Side-chain swaps in an antibody Fv against a molybdopterin synthase sulfur carrier subunit

The starting design was an antibody Fv modeled against the molybdopterin synthase sulfur carrier subunit of an unclassified Salinivibrio, with its heavy chain (HC) around the target's C-terminal tail and its light chain (LC) on a neighboring loop. All structures here were computed, so every effect on binding is a prediction, not a measurement. Numbering is sequential along each chain.

Target: MIEIRFFGLLRERIGESVISLEVPTPLPVSELIKHLIEQNTAFLWLNDLDVISAVNHTIVESDFSINKNDEVAFFPPVTGG

Starting design: VH: QVQLVQSGAEVKKPGSSVKVSCKASGGSVYNYIISWVRQAPGQGLEWMGWIIAEYGLENYAQKFQGRVIITADESSNTAYMELNSLKSEDTAVYYCAKMLTGGEGGERSTSEYALDIWGQGTMVTVSS VL: DIVLTQTPLSLPVSLGDQASISCRSSQSLLAANGNTYLHWYLQKPGQSPKLLIYKVSNRFSGVPDRFSGSGSGTDFTLKISRVEAEDLGVYFCSQINIYRPATFGAGTKLELK

In silico complex, binder last:
């Protein structure tokens, strides 16, 4: 079970704030994103934008491996005003 | 034009604390990633930490972990760096800087992470 | 932490010379997204650093085209095709992204012979 949170404009675009997912672990963040997109094309925003990814409150690159019961968060890019 | 204006020079005793301010104009500090970098006299640049105030995210260099606190206040449009338990080795110019964004802007901005706008620097002198 | 080694530490030139500054990292700077977050700054005496080049080869707005950056992996170069008086100062490379501690090279002082 992985808990996934979406923040800011991503929440608006995807239409979800929190989802829970049963997937085999360990799993890279990039593979989680692929899995989400395969289930619902609303998640294409995760690839279309320069998103910031965090696992257990630590910002990570897309190759970081997610483990069982991890919390994943996706943030939209910082706009720069 | 975005500008970052820092508070004035400070002279401190060992063991005390300093809080340096970094006021933004021409944009909102909440829309930036703000980094703090210091430079001891005649030395190179040393990264201290960054904040993404909009998302409540921050990170600190391990050297400063437990001594540095980076915050931002949206209403005053100001970022702060507080350094505690000052030592003579903390004598330096302290800079705030924002990270460069690129891309098409708005929701399609990209983070380039280079430091494009720097404050003028704040000299902090720690002496007995 | 990633160590950035700049060479030379001091670079005496005459005005109009080409100048070349090397930055070598202790490990590859290629990120998972395919970007390389290696940046160059100039600091003149008594001033804040100023951004010149970001992500290896991109000139920042207002930077003259006599400045160019190149490299990949662990080896990077800043070139100045014709040194002018306003180019004198200390050049720093840096690797900065939000995924790891940022670091800077020790600097290269570009100075007149």
């Amino acid at each position: 079970m992985i808990e996934i949170r979406f923040f800011g404009l991503l929440r608006e675009r995807i239409g979800e704030s929190v989802i829970s997912l049963e997937v085999p672990t360990p799993l890279p963040v990039s593979e989680l994103i692929k899995h989400l997109i395969e289930q619902n094309t609303a998640f294409l925003w995760l690839n279309d934008l320069d998103v910031i990814s965090a696992v257990n409150h630590t910002i990570v690159e897309s190759d970081f491996s997610i483990n069982k019961n991890d919390e994943v968060a996706f943030f939209p890019p910082v706009t720069g005003g | 034009q975005v500008q970052l204006v820092q508070s004035g020079a400070e002279v401190k005793k060992p063991g005390s604390s300093v809080k340096v301010s970094c006021k933004a104009s021409g944009g909102s500090v909440y829309n930036y990633i703000i980094s703090w970098v210091r430079q001891a006299p005649g030395q190179g640049l040393e990264w201290m930490g960054w904040i993404i105030a909009e998302y409540g995210l921050e990170n600190y260099a391990q050297k400063f972990q437990g001594r540095v606190i980076i915050t931002a206040d949206e209403s005053s449009n100001t970022a702060y760096m507080e350094l505690n338990s000052l030592k003579s080795e903390d004598t330096a110019v302290y800079y705030c800087a924002k990270m460069l964004t690129g891309g098409e802007g708005g929701e399609r901005s990209t983070s380039e992470y280079a430091l494009d706008i720097w404050g003028q620097g704040t000299m902090v002198t720690v002496s007995s | 932490d990633i160590v950035l080694t700049q060479t030379p530490l001091s670079l005496p030139v005459s005005l109009g010379d080409q100048a070349s500054i090397s930055c070598r990292s202790s490990q590859s700077l290629l990120a998972a997204n395919g970007n390389t977050y290696l940046h160059w700054y100039l600091q003149k005496p008594g001033q804040s650093p100023k951004l010149l080049i970001y992500k290896v080869s991109n000139r920042f707005s207002g930077v003259p085209d006599r400045f160019s950056g190149s490299g990949s992996g662990t080896d990077f170069t800043l070139k100045i095709s014709r040194v002018e008086a306003e180019d004198l100062g200390v050049y720093f490379c840096s690797q900065i992204n939000i995924y790891r501690p940022a670091t800077f090279g020790a600097g290269t002082k570009l100075e007149l012979k």

In CDR-H1, HC N31, Y32 and I33 lay along the target's tail, V78 to G81. In CDR-H2, HC W50, Y55 and L57 covered a hydrophobic patch formed by target I59, F75 and P76. CDR-H3 reached target L9, D50 and T79, and HC E107 formed a salt bridge with target R13. LC A32, I98 and Y99 met target I52 and the I59 to E61 loop. Each mutant was compared with the reference, the best design up to that point.

The swap LC Y99L was expected to hurt binding. Leucine touched target I59, V60 and E61 as tyrosine had, but HC E107 lost its salt bridge and HC S109 its packing against target T79. The broad ring may have helped set the angle of the whole Fv.

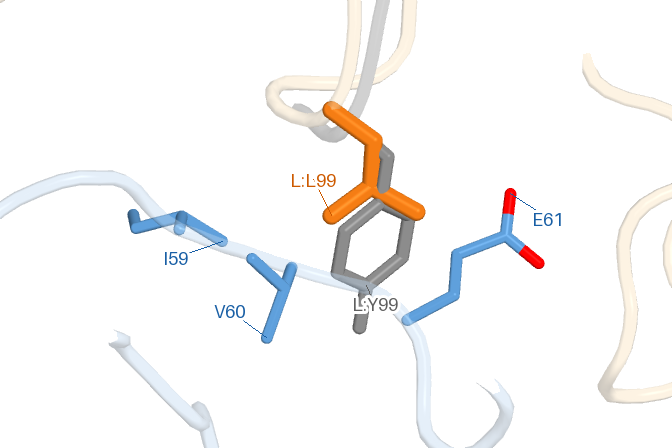
LC Y99L beside target I59, V60 and E61, with the old side chain gray, the new one orange and target residues blue. Dashes in these pictures mark polar contacts in a single prediction; the text goes by what most predictions agree on, which may be fewer bonds.

HC Y55W was also expected to hurt. Tryptophan kept the contacts with target F75 and P76, including the hydrogen bond to the P76 backbone, while HC S109 and T110 drew away from target T79 and D50. The larger ring apparently added nothing locally and may have shifted the fit.

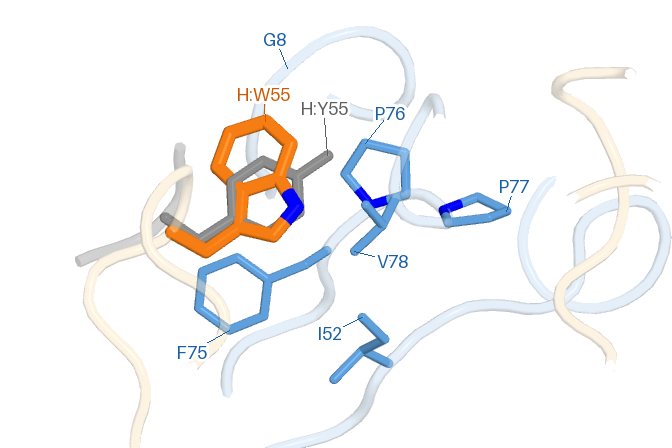
HC Y55W near target F75 and P76.

Together, HC T101S and LC I98H were expected to hurt badly. Serine made new hydrogen bonds to the backbone of target V78 and T79. Histidine bonded to target D50 but gave up isoleucine's packing against target I52 and I59, and LC A32 lost its bond to target E61. Trading hydrophobic contact for polar bonds was a plausible cost, though neither swap was tested alone.

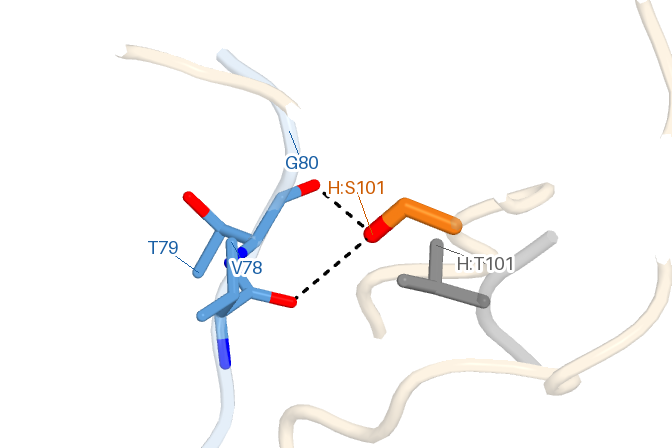
HC T101S beside target V78, T79 and G80.

HC Y32N was expected to help. Tyrosine had simply rested against target G80; asparagine kept that contact and hydrogen-bonded to the backbone of G81, which also gained a backbone bond from HC S28. Glycines offer only backbone to grip, which probably suited a short amide. This mutant became the reference.

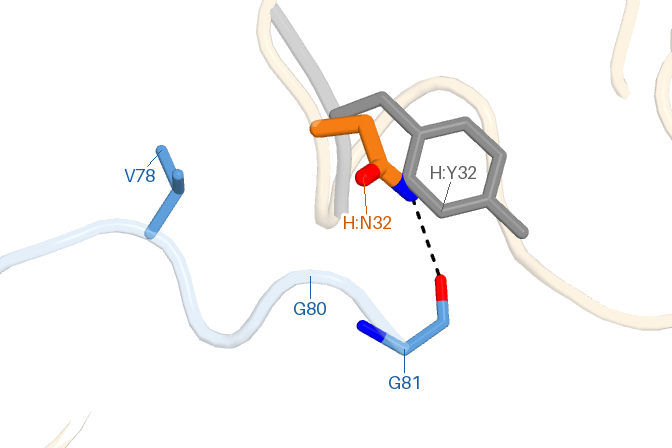
HC Y32N near target V78, G80 and G81.

Shortening the next residue, HC I33V, was expected to hurt a great deal. Valine still touched target V78, but the bonds from HC S28 and N32 to target G81 disappeared, as did the contact of HC T110 with target D50. Isoleucine's extra carbon may have kept the tail in register with CDR-H1.

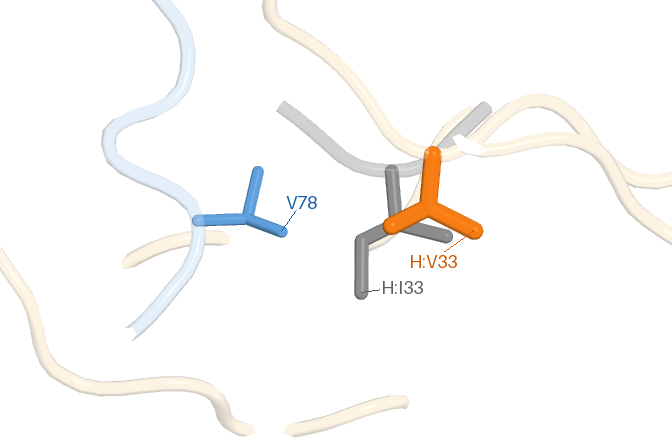
HC I33V against target V78.

With LC A32V, the swap was expected to help, and it was carried forward. Valine kept alanine's backbone bond to target E61 and its contacts with E61 and D63, perhaps filling the space more fully. Elsewhere, HC R108 gained a salt bridge with target D48.

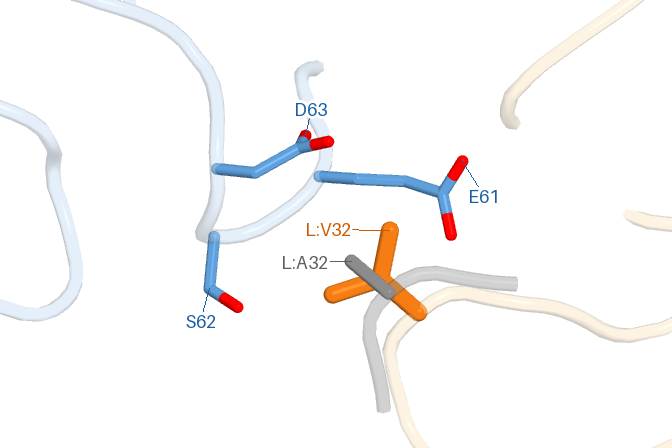
LC A32V beside target E61, S62 and D63.

LC I96N was expected to hurt. Neither residue made lasting contact with the target, so the contacts did not explain the result.

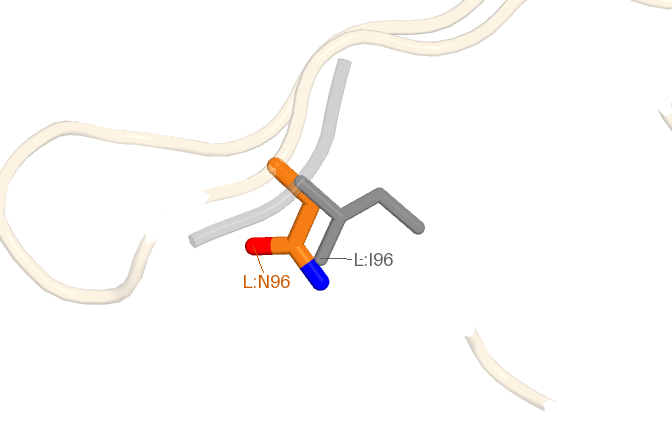
LC I96N, with no target residue near enough to draw.

The pair HC L57F and LC A31L was expected to help. Phenylalanine extended leucine's footprint on target I59 and F75 to include A54 and H57, and the new LC leucine settled against target E61, which alanine had only grazed. HC Y55 also reached target I52, although the HC R108 salt bridge was lost. Broader packing probably accounted for the gain, but the credit could not be divided. Both swaps entered the reference.

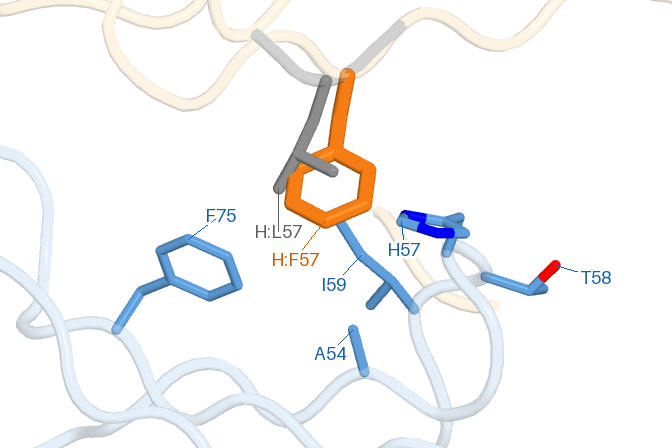
HC L57F among target A54, H57, I59 and F75.

HC N31I was expected to hurt. Isoleucine preserved the backbone bond to target G80 and touched both terminal glycines, yet HC S28 and N32 lost their bonds to target G81. A branched, nonpolar side chain may have nudged the tail away from those partners.

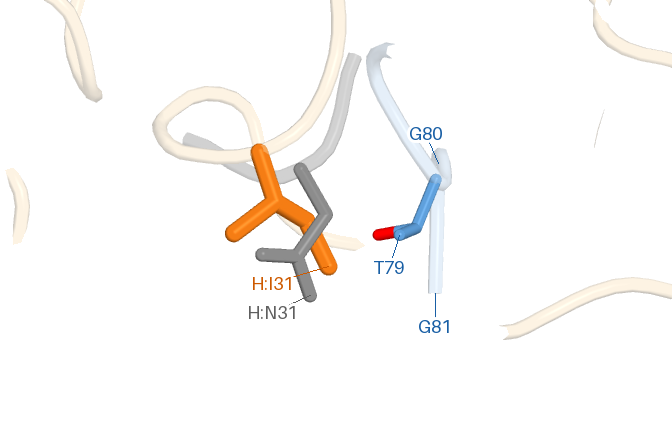
HC N31I beside target G80 and G81.

Combining HC Y55V with LC V32I was expected to hurt severely. Valine touched target F7 and F75 but lost tyrosine's contacts with I52 and P76, along with the hydrogen bond to P76. HC S109 and S111 lost their bonds to target T79 and D50 as well. Since the LC isoleucine kept its predecessor's contacts, removal of the ring was the likelier cause, though the pairing left this unproven.

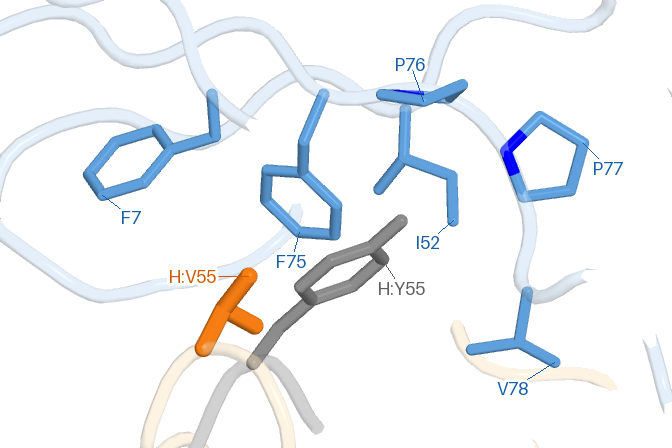
HC Y55V near target F7, I52, F75 and P76.

HC N31H was expected to make little difference, and the reference stood. Histidine reproduced asparagine's backbone bond to target G80 and its contact with G81. Unlike isoleucine, this flat, polar side chain left the neighboring bonds intact, which may explain why it was tolerated.

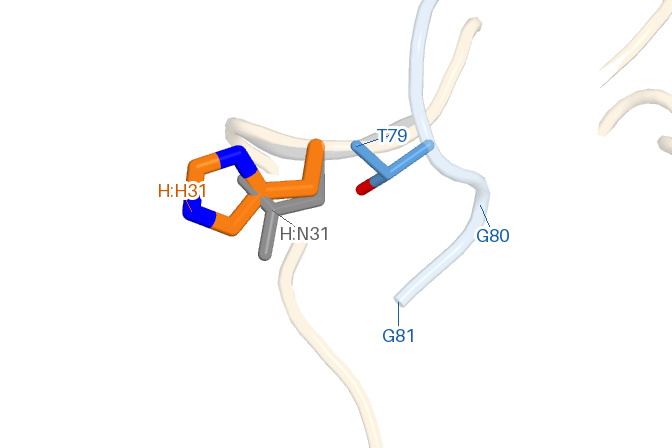
HC N31H beside target G80 and G81.

A mutant carrying HC S109G and LC R100E was expected to hurt. Glycine lost serine's hydrogen bond and packing at target T79, and HC S111 lost its bond to target D50. Glutamate put a negative charge close to target E61, where arginine had made only glancing contact. A looser CDR-H3, charge repulsion or both could have been responsible.

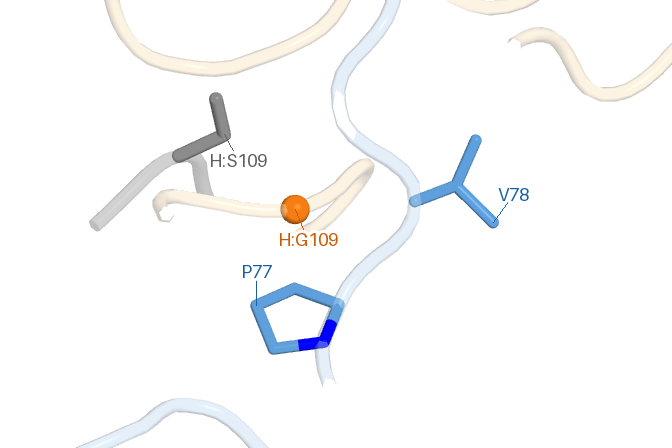
HC S109G near target P77 and V78, with the old binder laid onto the new pose.

HC N32S was expected to hurt. Serine only brushed target V78 and G80, and neither it nor HC S28 bonded to target G81. A new bond from HC T101 to target T79 came as HC S109 lost its own. Polarity alone seemed insufficient here, with serine probably too short to replace the amide.

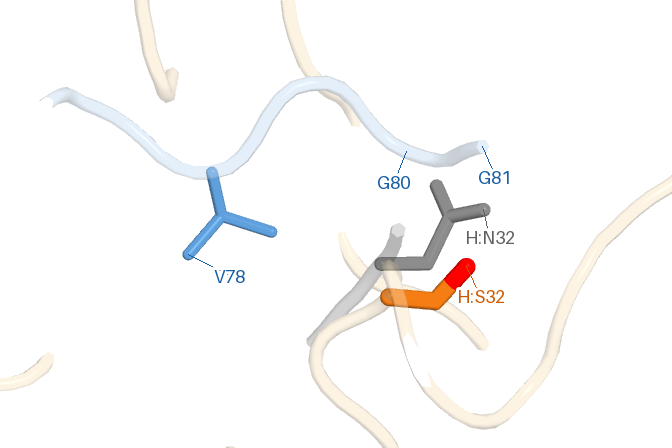
HC N32S near target V78, G80 and G81.

For LC V32N, the expected effect was neutral, so valine stayed. Asparagine kept the backbone bond to target E61 and added hydrogen bonds to E61 and D63, while giving up the packing against E61. Bonds to exposed carboxylates compete with water, which may be why the exchange came out even.

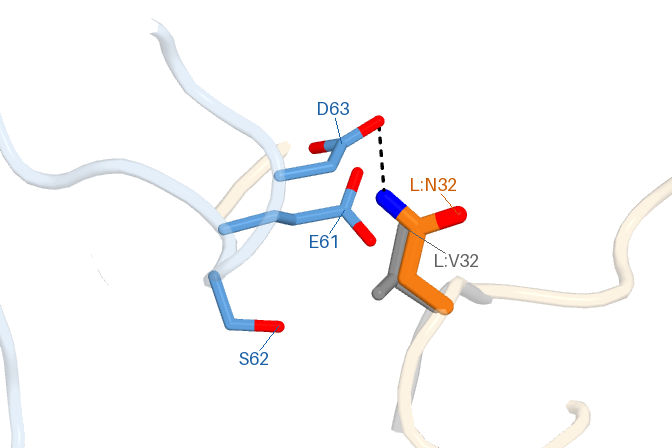
LC V32N beside target E61 and D63.

HC N32P with HC G106Y was expected to hurt. Proline touched target G80 and G81 but could not donate a hydrogen bond, and the backbone bonds from HC S28 and N31 to those glycines vanished too. The tyrosine found no stable contact where glycine had skimmed target T79. Disruption of CDR-H1 was the more apparent cause, but the swaps were not separated.

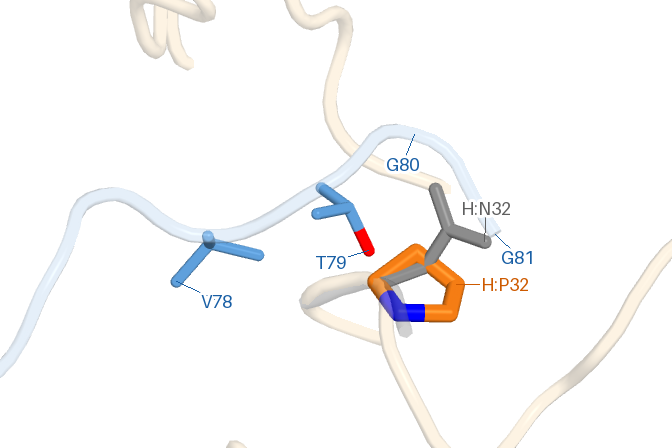
HC N32P near target V78, G80 and G81.

The best design therefore carried HC Y32N, HC L57F, LC A31L and LC A32V. It was predicted to bind far better than the starting design, with a confidently modeled interface.

Final design: VH: QVQLVQSGAEVKKPGSSVKVSCKASGGSVYNNIISWVRQAPGQGLEWMGWIIAEYGFENYAQKFQGRVIITADESSNTAYMELNSLKSEDTAVYYCAKMLTGGEGGERSTSEYALDIWGQGTMVTVSS VL: DIVLTQTPLSLPVSLGDQASISCRSSQSLLLVNGNTYLHWYLQKPGQSPKLLIYKVSNRFSGVPDRFSGSGSGTDFTLKISRVEAEDLGVYFCSQINIYRPATFGAGTKLELK

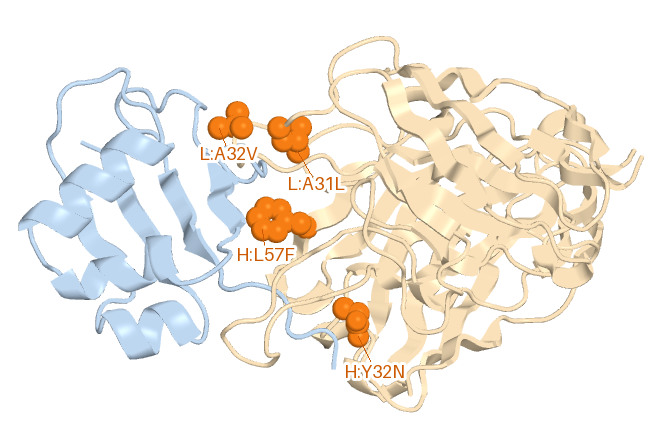
The final complex, with the target pale blue, the binder pale orange and side chains that differ from the start shown as orange spheres.

For this target, the predictions favored a binder that gripped the tail through its backbone: asparagine at HC 32, asparagine or histidine at HC 31, and isoleucine at HC 33 against target V78. On the hydrophobic patch of target I52, I59 and F75, they favored tyrosine at HC 55 and, on evidence from paired swaps, phenylalanine at HC 57 and isoleucine at LC 98. Along the loop around target E61, they favored tyrosine at LC 99 and valine or asparagine at LC 32, with leucine at LC 31 supported only as part of a pair.

The predictions disfavored swaps that broke the hydrogen bonds to target G81, shrank HC I33 or LC Y99, enlarged HC Y55 or made LC I96 polar. Paired swaps also cautioned against removing the ring of HC Y55 or the hydroxyl of HC S109, and against placing an acid beside target E61.